A histidine on a surface strand of bacterial peptide deformylase marks this binding site, with a ring that can both pack against side chains and form hydrogen bonds. Around it lie further strands, a loop rich in charged residues and part of a helix. The enzyme removes the formyl group from newly made proteins.

Target sequence: MSQSILTVPHDTLRKKSLPIDRLTPDIQAKVQDLLDSMIAAHDPEGVGLSFPQIGVNLRGFVTYLEKRMKVYLNPIILDMSEEKTLGGIPDRPTLEGCLSIPWLYGPVWRSKKIKIEAIDEHGTHFTKTLTSFPARLFLHEFDHLEGILFTDYTLRDQLPLYLLDRENDKFVQIADPSAVIKW

The starting design, a 92-residue minibinder: MSRMELLEAIAKEVLEAAKEIFPEAKVEAVKGKMSYGTYIRLRFGDFAIELWYVDEEGVGKLRLSIFAKNPEDPKIVELERRSQAIVARYRQ

Structure prediction before any mutation:
């Protein structure tokens, strides 16, 4: 069942999530709630959603890339490249957005390549190497499990922040991100 | 004893139990540290054992979980019973 997505400054978004102990029917129902909530999200449409964003303090998230849903339970990062990227091309970096931080977008430095292990919705451990946008998406969602929001990097790294004007399909740069980011 | 050394001691006993029940199983171990705790994962293909020392607001807790495609398999049920008994001895 679709659940409400929590938005800043809700305190739950800052909690560190706990490992899942068993893949019980109750936990499987929470995974389905997460999938349903991501699918139901609109304006903006989501490509990832983590359990903290629906008020569940468990280590898990889902992604939707290339028409494929993927579930990551108890994810761990085995290796991260030292090389980082803003994504995209030099004049047009990838802008990250978050369903829990509506209408704000910004570039983030992320490792270009990561190796991860997680449990899928069937209880099977899997290992995968992710690069480029898939790696960026994984790291974005993984940060939610740590209580980290992408705007934390905006402030730390003095990166630009943009407000999406949906009526004009246009990003408007925010003059002072520190005046807006209050979470 | 470090948290990893504790987990390694538990994992050794858990692995011995697992090899008695699943003598043909090959195991791969992955271990490390995350913000919320220290871990060892023992992977046996069709199932895995996750052993954690979780830091919950300054209180360390030992947790063991078995993830399997068939969690009701009598061999998996027996392994969980034996593994939890092992962990319980280390909680004292």
């Amino acid at each position: 069942m679709s659940q409400s997505i929590l938005t800043v400054p809700h305190d739950t978004l800052r909690k560190k999530s706990l490992p899942i102990d068993r893949l019980t029917p109750d936990i499987q129902a929470k995974v389905q709630d997460l999938l349903d909530s991501m699918i139901a999200a609109h304006d903006p449409e989501g490509v990832g959603l983590s359990f903290p964003q629906i008020g569940v303090n468990l280590r898990g998230f889902v992604t939707y890339l290339e028409k494929r849903m993927k579930v990551y339970l108890n994810p761990i990062i085995l290796d991260m490249s030292e090389e980082k990227t803003l994504g995209g091309i030099p004049d047009r970096p990838t802008l990250e957005g978050c369903l829990s931080i509506p209408w704000l977008y910004g570039p983030v430095w992320r490792s270009k390549k990561i190796k991860i292990e997680a449990i899928d919705e069937h209880g099977t451990h899997f290992t995968k190497t992710l690069t480029s946008f898939p790696a960026r998406l994984f790291l974005h969602e993984f940060d939610h499990l740590e209580g980290i929001l992408f705007t934390d990097y905006t402030l730390r790294d003095q990166l630009p922040l943009y407000l999406l004007d949906r009526e004009n399909d246009k990003f408007v740069q925010i003059a002072d991100p520190s005046a807006v980011i209050k979470w | 004893m470090s948290r990893m050394e504790l987990l390694e001691a538990i994992a050794k006993e858990v692995l011995e139990a697992a090899k008695e029940i699943f003598p043909e199983a090959k195991v791969e171990a992955v271990k490390g540290k995350m913000s919320y705790g220290t871990y060892i994962r023992l992977r046996f293909g069709d199932f895995a054992i996750e052993l954690w020392y979780v830091d919950e607001e300054g209180v360390g807790k030992l947790r063991l979980s078995i993830f399997a495609k068939n969690p009701e398999d009598p061999k998996i049920v027996e392994l969980e019973r034996r593994s939890q008994a092992i962990v319980a001895r280390y909680r004292q």

All complexes here are predicted, and each effect on binding is read from how the modelled interface scores, with nothing measured. Every variant is built on the current lead, the best design so far, which at first is the starting design.

Changing serine 65 to glutamate, on the binder's fourth strand, gives a variant that underperforms in silico. Ser65 lies against the target's Asp21 and hydrogen bonds to its backbone, whereas the variant has no reliable pose. A longer, negative side chain probably fits poorly beside an aspartate. Serine stays.

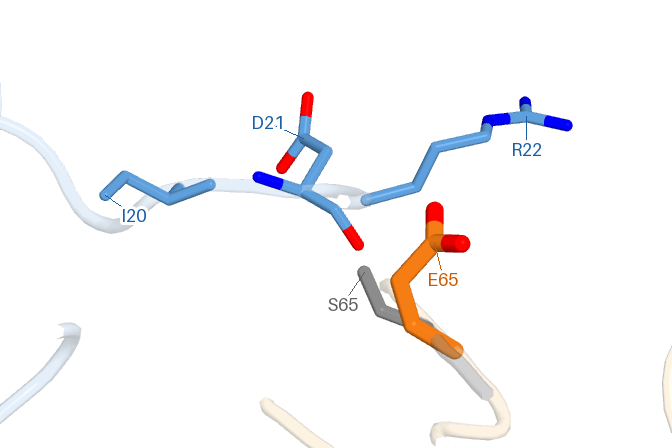
Serine 65 to glutamate, with the old side chain in gray, the new one in orange and the target's Ile20, Asp21 and Arg22 in blue. Here and below, any dashes link polar atoms that lie close in one sampled model; a bond that most other predictions lack is treated as absent in the text.

In the second helix, glutamate 80 to leucine is inferior by the score and is dropped. Glu80 forms a salt bridge with the target's Arg22, which leucine cannot do. That loss may explain the result, although the new complex is too uncertain to inspect.

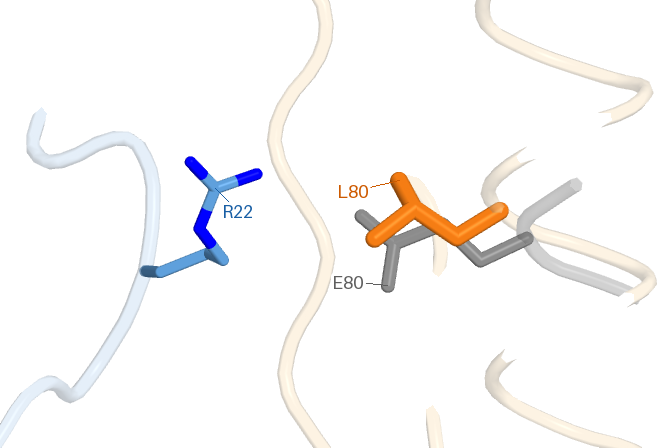
Glutamate 80 to leucine, with the target's Arg22.

The variant carrying arginine 43 to tyrosine, on the second strand, is expected to be a weaker binder. Arg43 pairs with the target's Glu117 and hydrogen bonds to its Thr127. With tyrosine the binder is not placed confidently, perhaps for want of the positive charge, and the current lead stands.

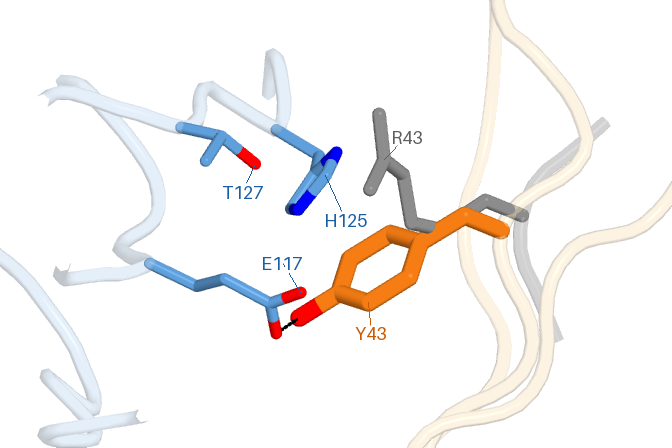
Arginine 43 to tyrosine, with the target's Glu117, His125 and Thr127.

On the same strand, arginine 41 to threonine underperforms in silico. Arg41 reaches across the target, hydrogen bonding to the Asn74 backbone, resting on Ile76 and His125, and forming a salt bridge with Glu117. Threonine presumably lacks the reach for contacts that this particular lead relies on. No dependable pose emerges, so arginine stays.

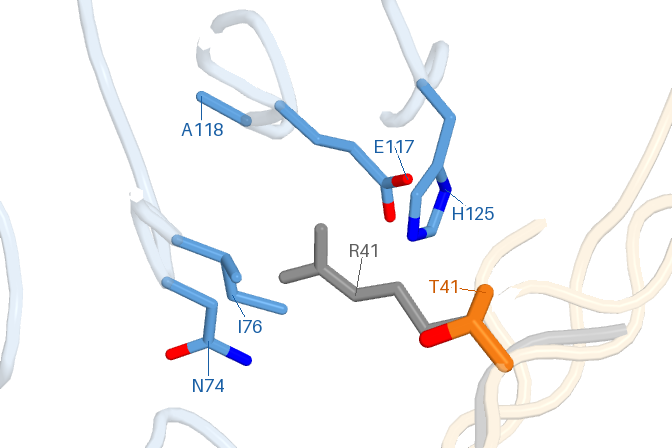
Arginine 41 to threonine, with the target's Asn74, Ile76, Glu117 and His125.

Glutamate 50 to alanine, on the third strand, is inferior by the score and is set aside. Glu50 hydrogen bonds to the target's Asn74 and His125 and leans on the histidine. A methyl group cannot supply those bonds, which may be why the prediction fails to settle on a pose.

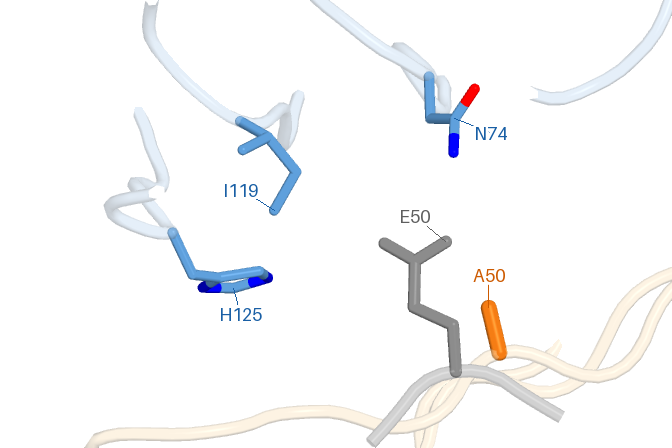
Glutamate 50 to alanine, with the target's Asn74, Ile119 and His125.

Changing glutamate 50 to arginine is also expected to give a weaker binder, again with uncertain placement. Arginine is long and polar, but donates hydrogen bonds where glutamate accepts them. Together, the two replacements suggest that an acceptor suits the spot near the target's Asn74 and His125. Glu50 remains.

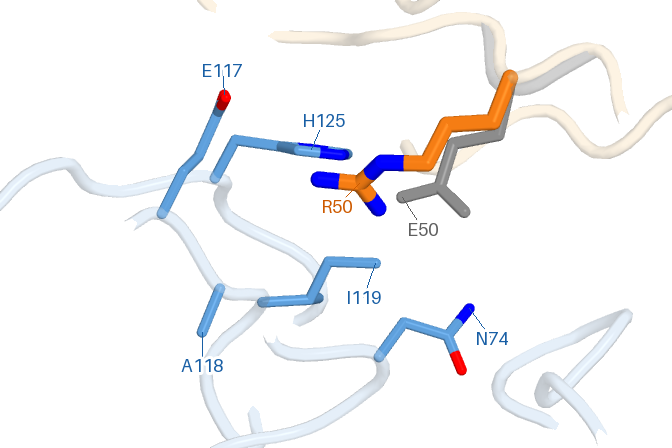
Glutamate 50 to arginine, laid onto the earlier design's pose, with the target's Asn74, Glu117 and His125.

On the fourth strand, isoleucine 66 to phenylalanine far outperforms the current lead in silico. Ile66 has no persistent contact with the target, while Phe66 makes a backbone-to-backbone hydrogen bond with its Asp21. The binder's Ser65 shifts its hydrogen bond from the backbone of target Asp21 to that of Ile20. The binder also loses the Glu50 bond to target His125 and the packing of Phe67 against Asp21. Since the new bond uses the main chain, the ring may act indirectly, by changing how the strand sits. Phe66 is carried forward.

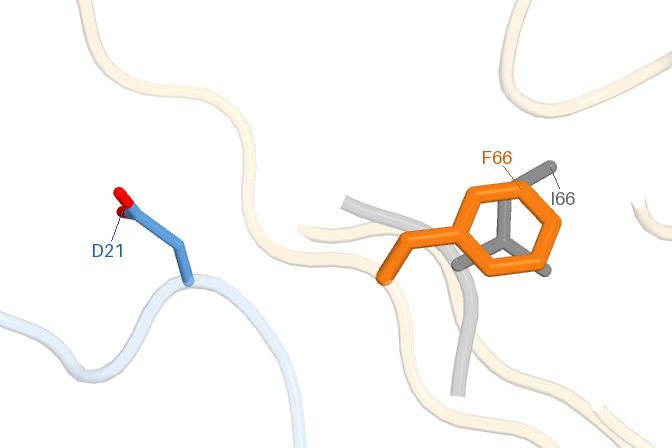
Isoleucine 66 to phenylalanine, with the target's Asp21.

With arginine 43 to aspartate, the variant is expected to be a much weaker binder. In the current lead, Arg43 engages the target's Glu117, His125 and Thr127, while aspartate only grazes His125. Exchanging a salt bridge for like charges is a likely cost, and the tyrosine result also fits a preference for a positive side chain. Arginine is kept.

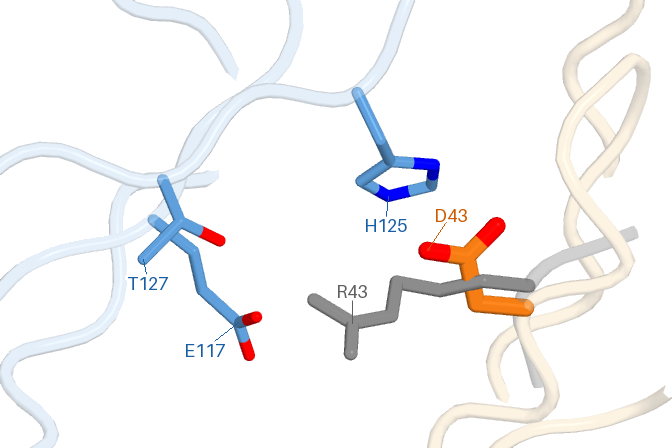
Arginine 43 to aspartate, with the target's Glu117, His125 and Thr127.

Phenylalanine 44 to alanine, on the second strand, is far superior by the score. Phe44 hardly meets the target's His125, but Ala44 hydrogen bonds to it through the binder's backbone. Removing the bulky ring plausibly lets the strand settle closer. Although the binder's Lys69 loses its contact with target Thr124, Ala44 joins Phe66 in the current lead.

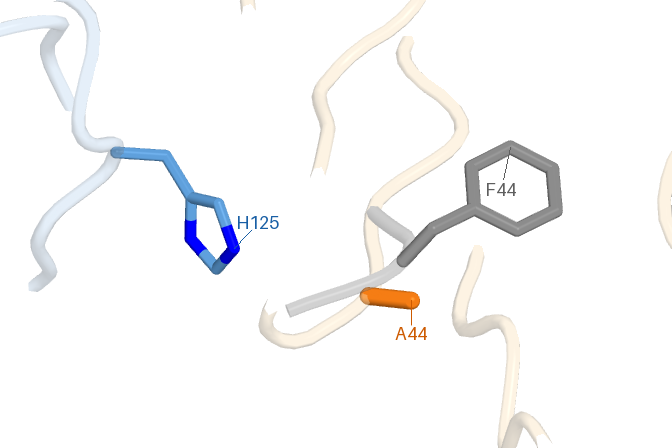
Phenylalanine 44 to alanine, with the target's His125.

Arginine 41 to tryptophan performs about as well in silico as the current lead and is not adopted. The salt bridge and hydrogen bond give way to ring packing against the target's Asn74, Ile76 and Glu117. The binder's Trp52 gains contact with Asn74 as its Phe67 loses it, and its Ala48 leaves target His125. Packing may compensate, or this lead may depend less on position 41 than the start does.

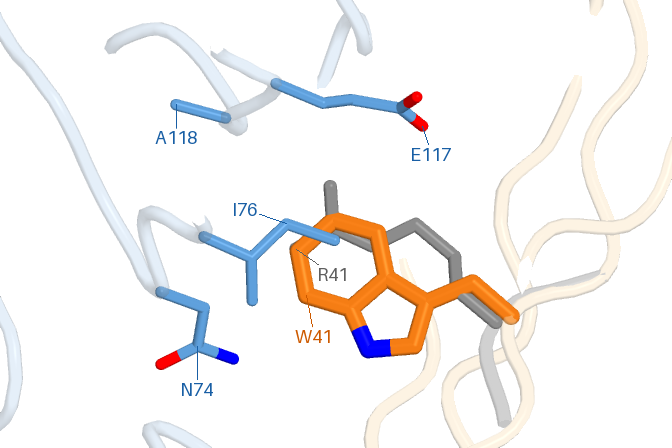
Arginine 41 to tryptophan, with the target's Asn74, Ile76 and Glu117.

On the fourth strand, phenylalanine 67 to valine underperforms in silico by a wide margin. The ring nestles among the target's Ile20, Arg22, Asn74, Ile119 and Gly123, and the valine variant cannot be positioned reliably. Valine is also hydrophobic, so the ring's size and shape probably matter. Phe67 stays.

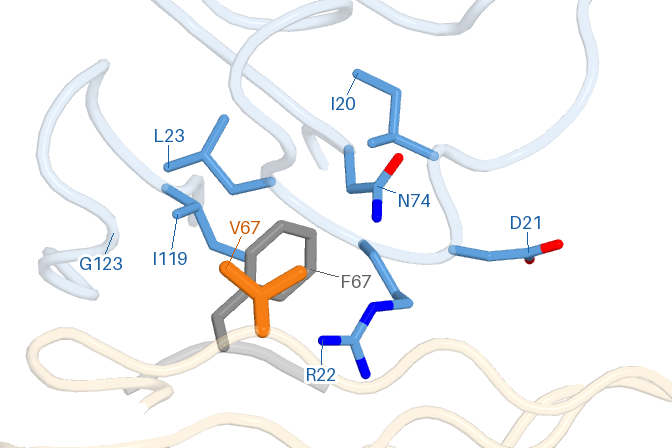
Phenylalanine 67 to valine, with the target's Ile20, Arg22, Asn74, Ile119 and Gly123.

Glycine 37 to isoleucine, at the start of the second strand, is expected to make a much stronger binder. Glycine has no lasting contact, whereas isoleucine rests on the target's Pro19. Nearby, the binder's Tyr36 gains packing and a backbone hydrogen bond at target Ser17, and its Met34 takes over the packing against target Arg59. The binder loses the Arg63 salt bridge to target Asp21 and the Phe67 contact with Asn74. Covering the nonpolar proline, and perhaps stiffening the backbone, appears to outweigh these losses. Ile37 is carried forward.

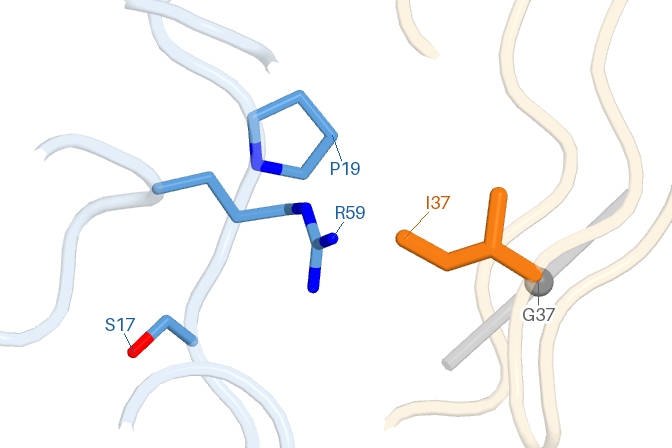
Glycine 37 to isoleucine, with the target's Ser17, Pro19 and Arg59.

On the first strand, methionine 34 to glutamine is about equal by the score. Packing against the target's Arg59 and Phe142 is exchanged for a hydrogen bond to its Ile77 backbone, while the binder's Ile37 moves from Pro19 to Arg59. The trade seems even, and Met34 remains.

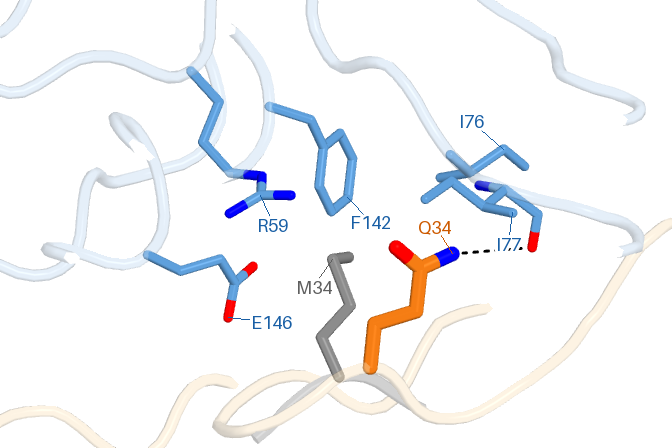
Methionine 34 to glutamine, with the target's Arg59, Ile77 and Phe142.

The variant with arginine 41 to valine is expected to bind about as well as the current lead, which is retained. Valine only brushes the target's Ile76 and Glu117, giving up arginine's polar bonds. At target His125, the binder's Arg43 gains a hydrogen bond, while Ala44 loses its bond and Ala48 its packing. Valine is close to threonine in size, so their different outcomes may reflect the improved interface around them.

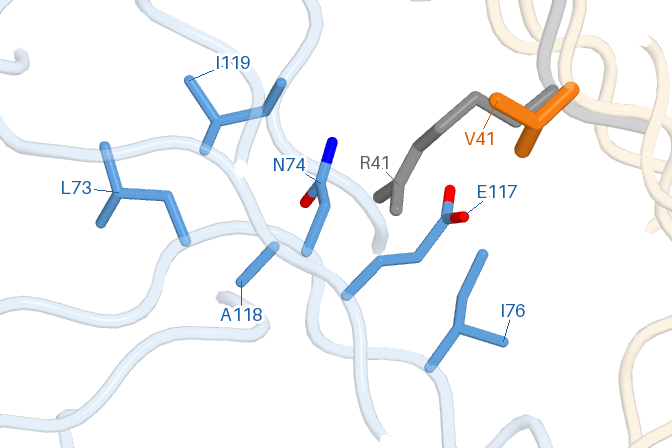
Arginine 41 to valine, with the target's Asn74, Ile76 and Glu117.

Phenylalanine 66 to glutamine makes little difference in silico. Glutamine preserves the main-chain hydrogen bond with the target's Asp21, supporting the idea that backbone placement counts here more than an aromatic ring. The current lead keeps Phe66.

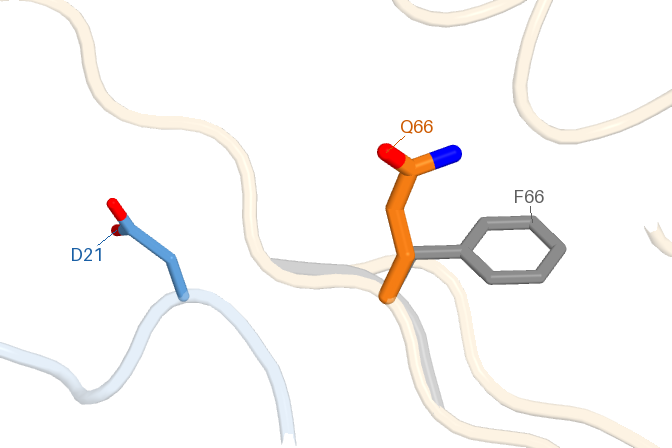
Phenylalanine 66 to glutamine, with the target's Asp21.

Also on the fourth strand, leucine 64 to arginine is comparable by the score and is not taken up. Either side chain only skims the target's Asp21. The binder's Glu80 loses its salt bridge to target Arg22 at no evident cost, so that pair seems dispensable in this setting.

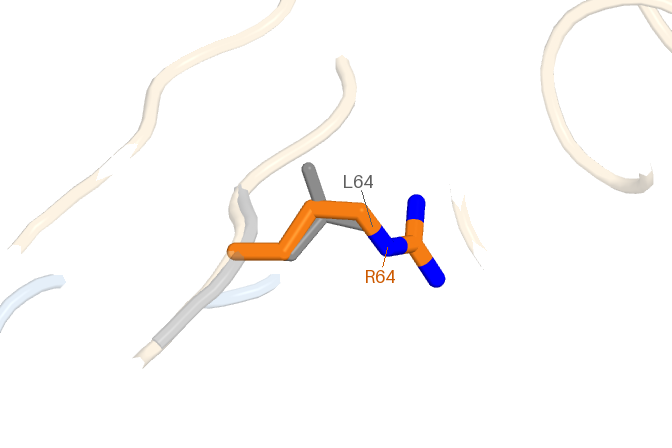
Leucine 64 to arginine, with no target residue near enough to draw.

Changing arginine 41 to asparagine leaves predicted binding about the same. Asparagine hydrogen bonds to the target's Glu117 in place of arginine's wider network, and the binder's Ala48 loses contact with target His125. Position 41 again appears tolerant once the rest of the interface has improved. Arg41 stays.

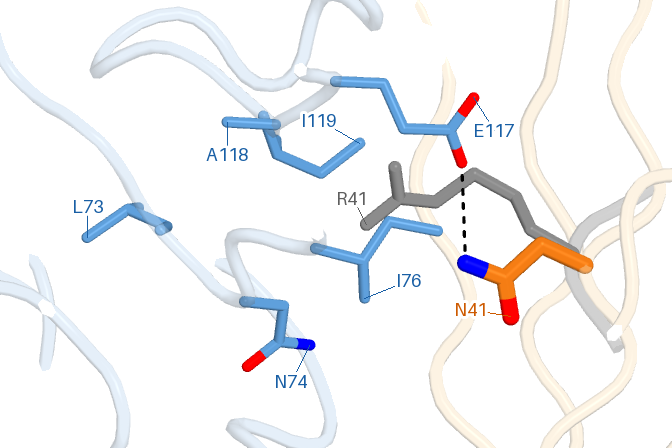
Arginine 41 to asparagine, with the target's Asn74, Ile76 and Glu117.

In the loop between the first two strands, tyrosine 36 to phenylalanine roughly matches the current lead in silico. The hydrogen bonds to the target's Ser17, Arg59 and Leu145 disappear, as does packing against Ser17. The ring still lies against its Lys16 and Glu146, and the binder's Ile37 gains contact with Arg59. The hydroxyl seems to offer little net benefit, and the lead is unchanged.

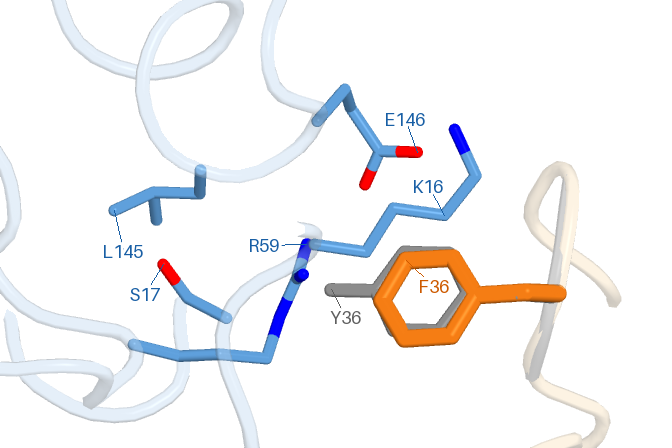
Tyrosine 36 to phenylalanine, with the target's Lys16, Ser17, Arg59, Leu145 and Glu146.

The best design overall combines glycine 37 to isoleucine, phenylalanine 44 to alanine and isoleucine 66 to phenylalanine. Its interface is predicted with confidence, and it is expected to be a much stronger binder than the start.

Final sequence: MSRMELLEAIAKEVLEAAKEIFPEAKVEAVKGKMSYITYIRLRAGDFAIELWYVDEEGVGKLRLSFFAKNPEDPKIVELERRSQAIVARYRQ

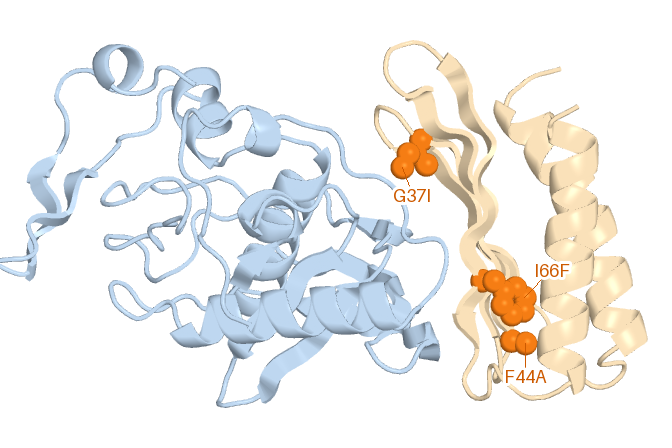
The whole final complex, with the target in pale blue, the binder in pale orange and the side chains that differ from the start as orange spheres.

The predictions favor a binder whose backbone can hydrogen bond to the target's Asp21 and His125. That goes with phenylalanine or glutamine at binder position 66 and a small alanine at 44. They also favor a large ring at 67 against the target's Ile20 and Ile119, a hydrophobic side chain at 37 near its Pro19, and arginine at 43 opposite its Glu117. Judging from the starting design alone, they prefer a small polar serine at 65 and glutamates at 50 and 80.

Binder positions 34, 36 and 64 accept the replacements tried, as does 41 in the improved leads. What the predictions disfavor most is a negative charge at 43, a shrunken side chain at 67, and the starting choices of glycine at 37, phenylalanine at 44 and isoleucine at 66.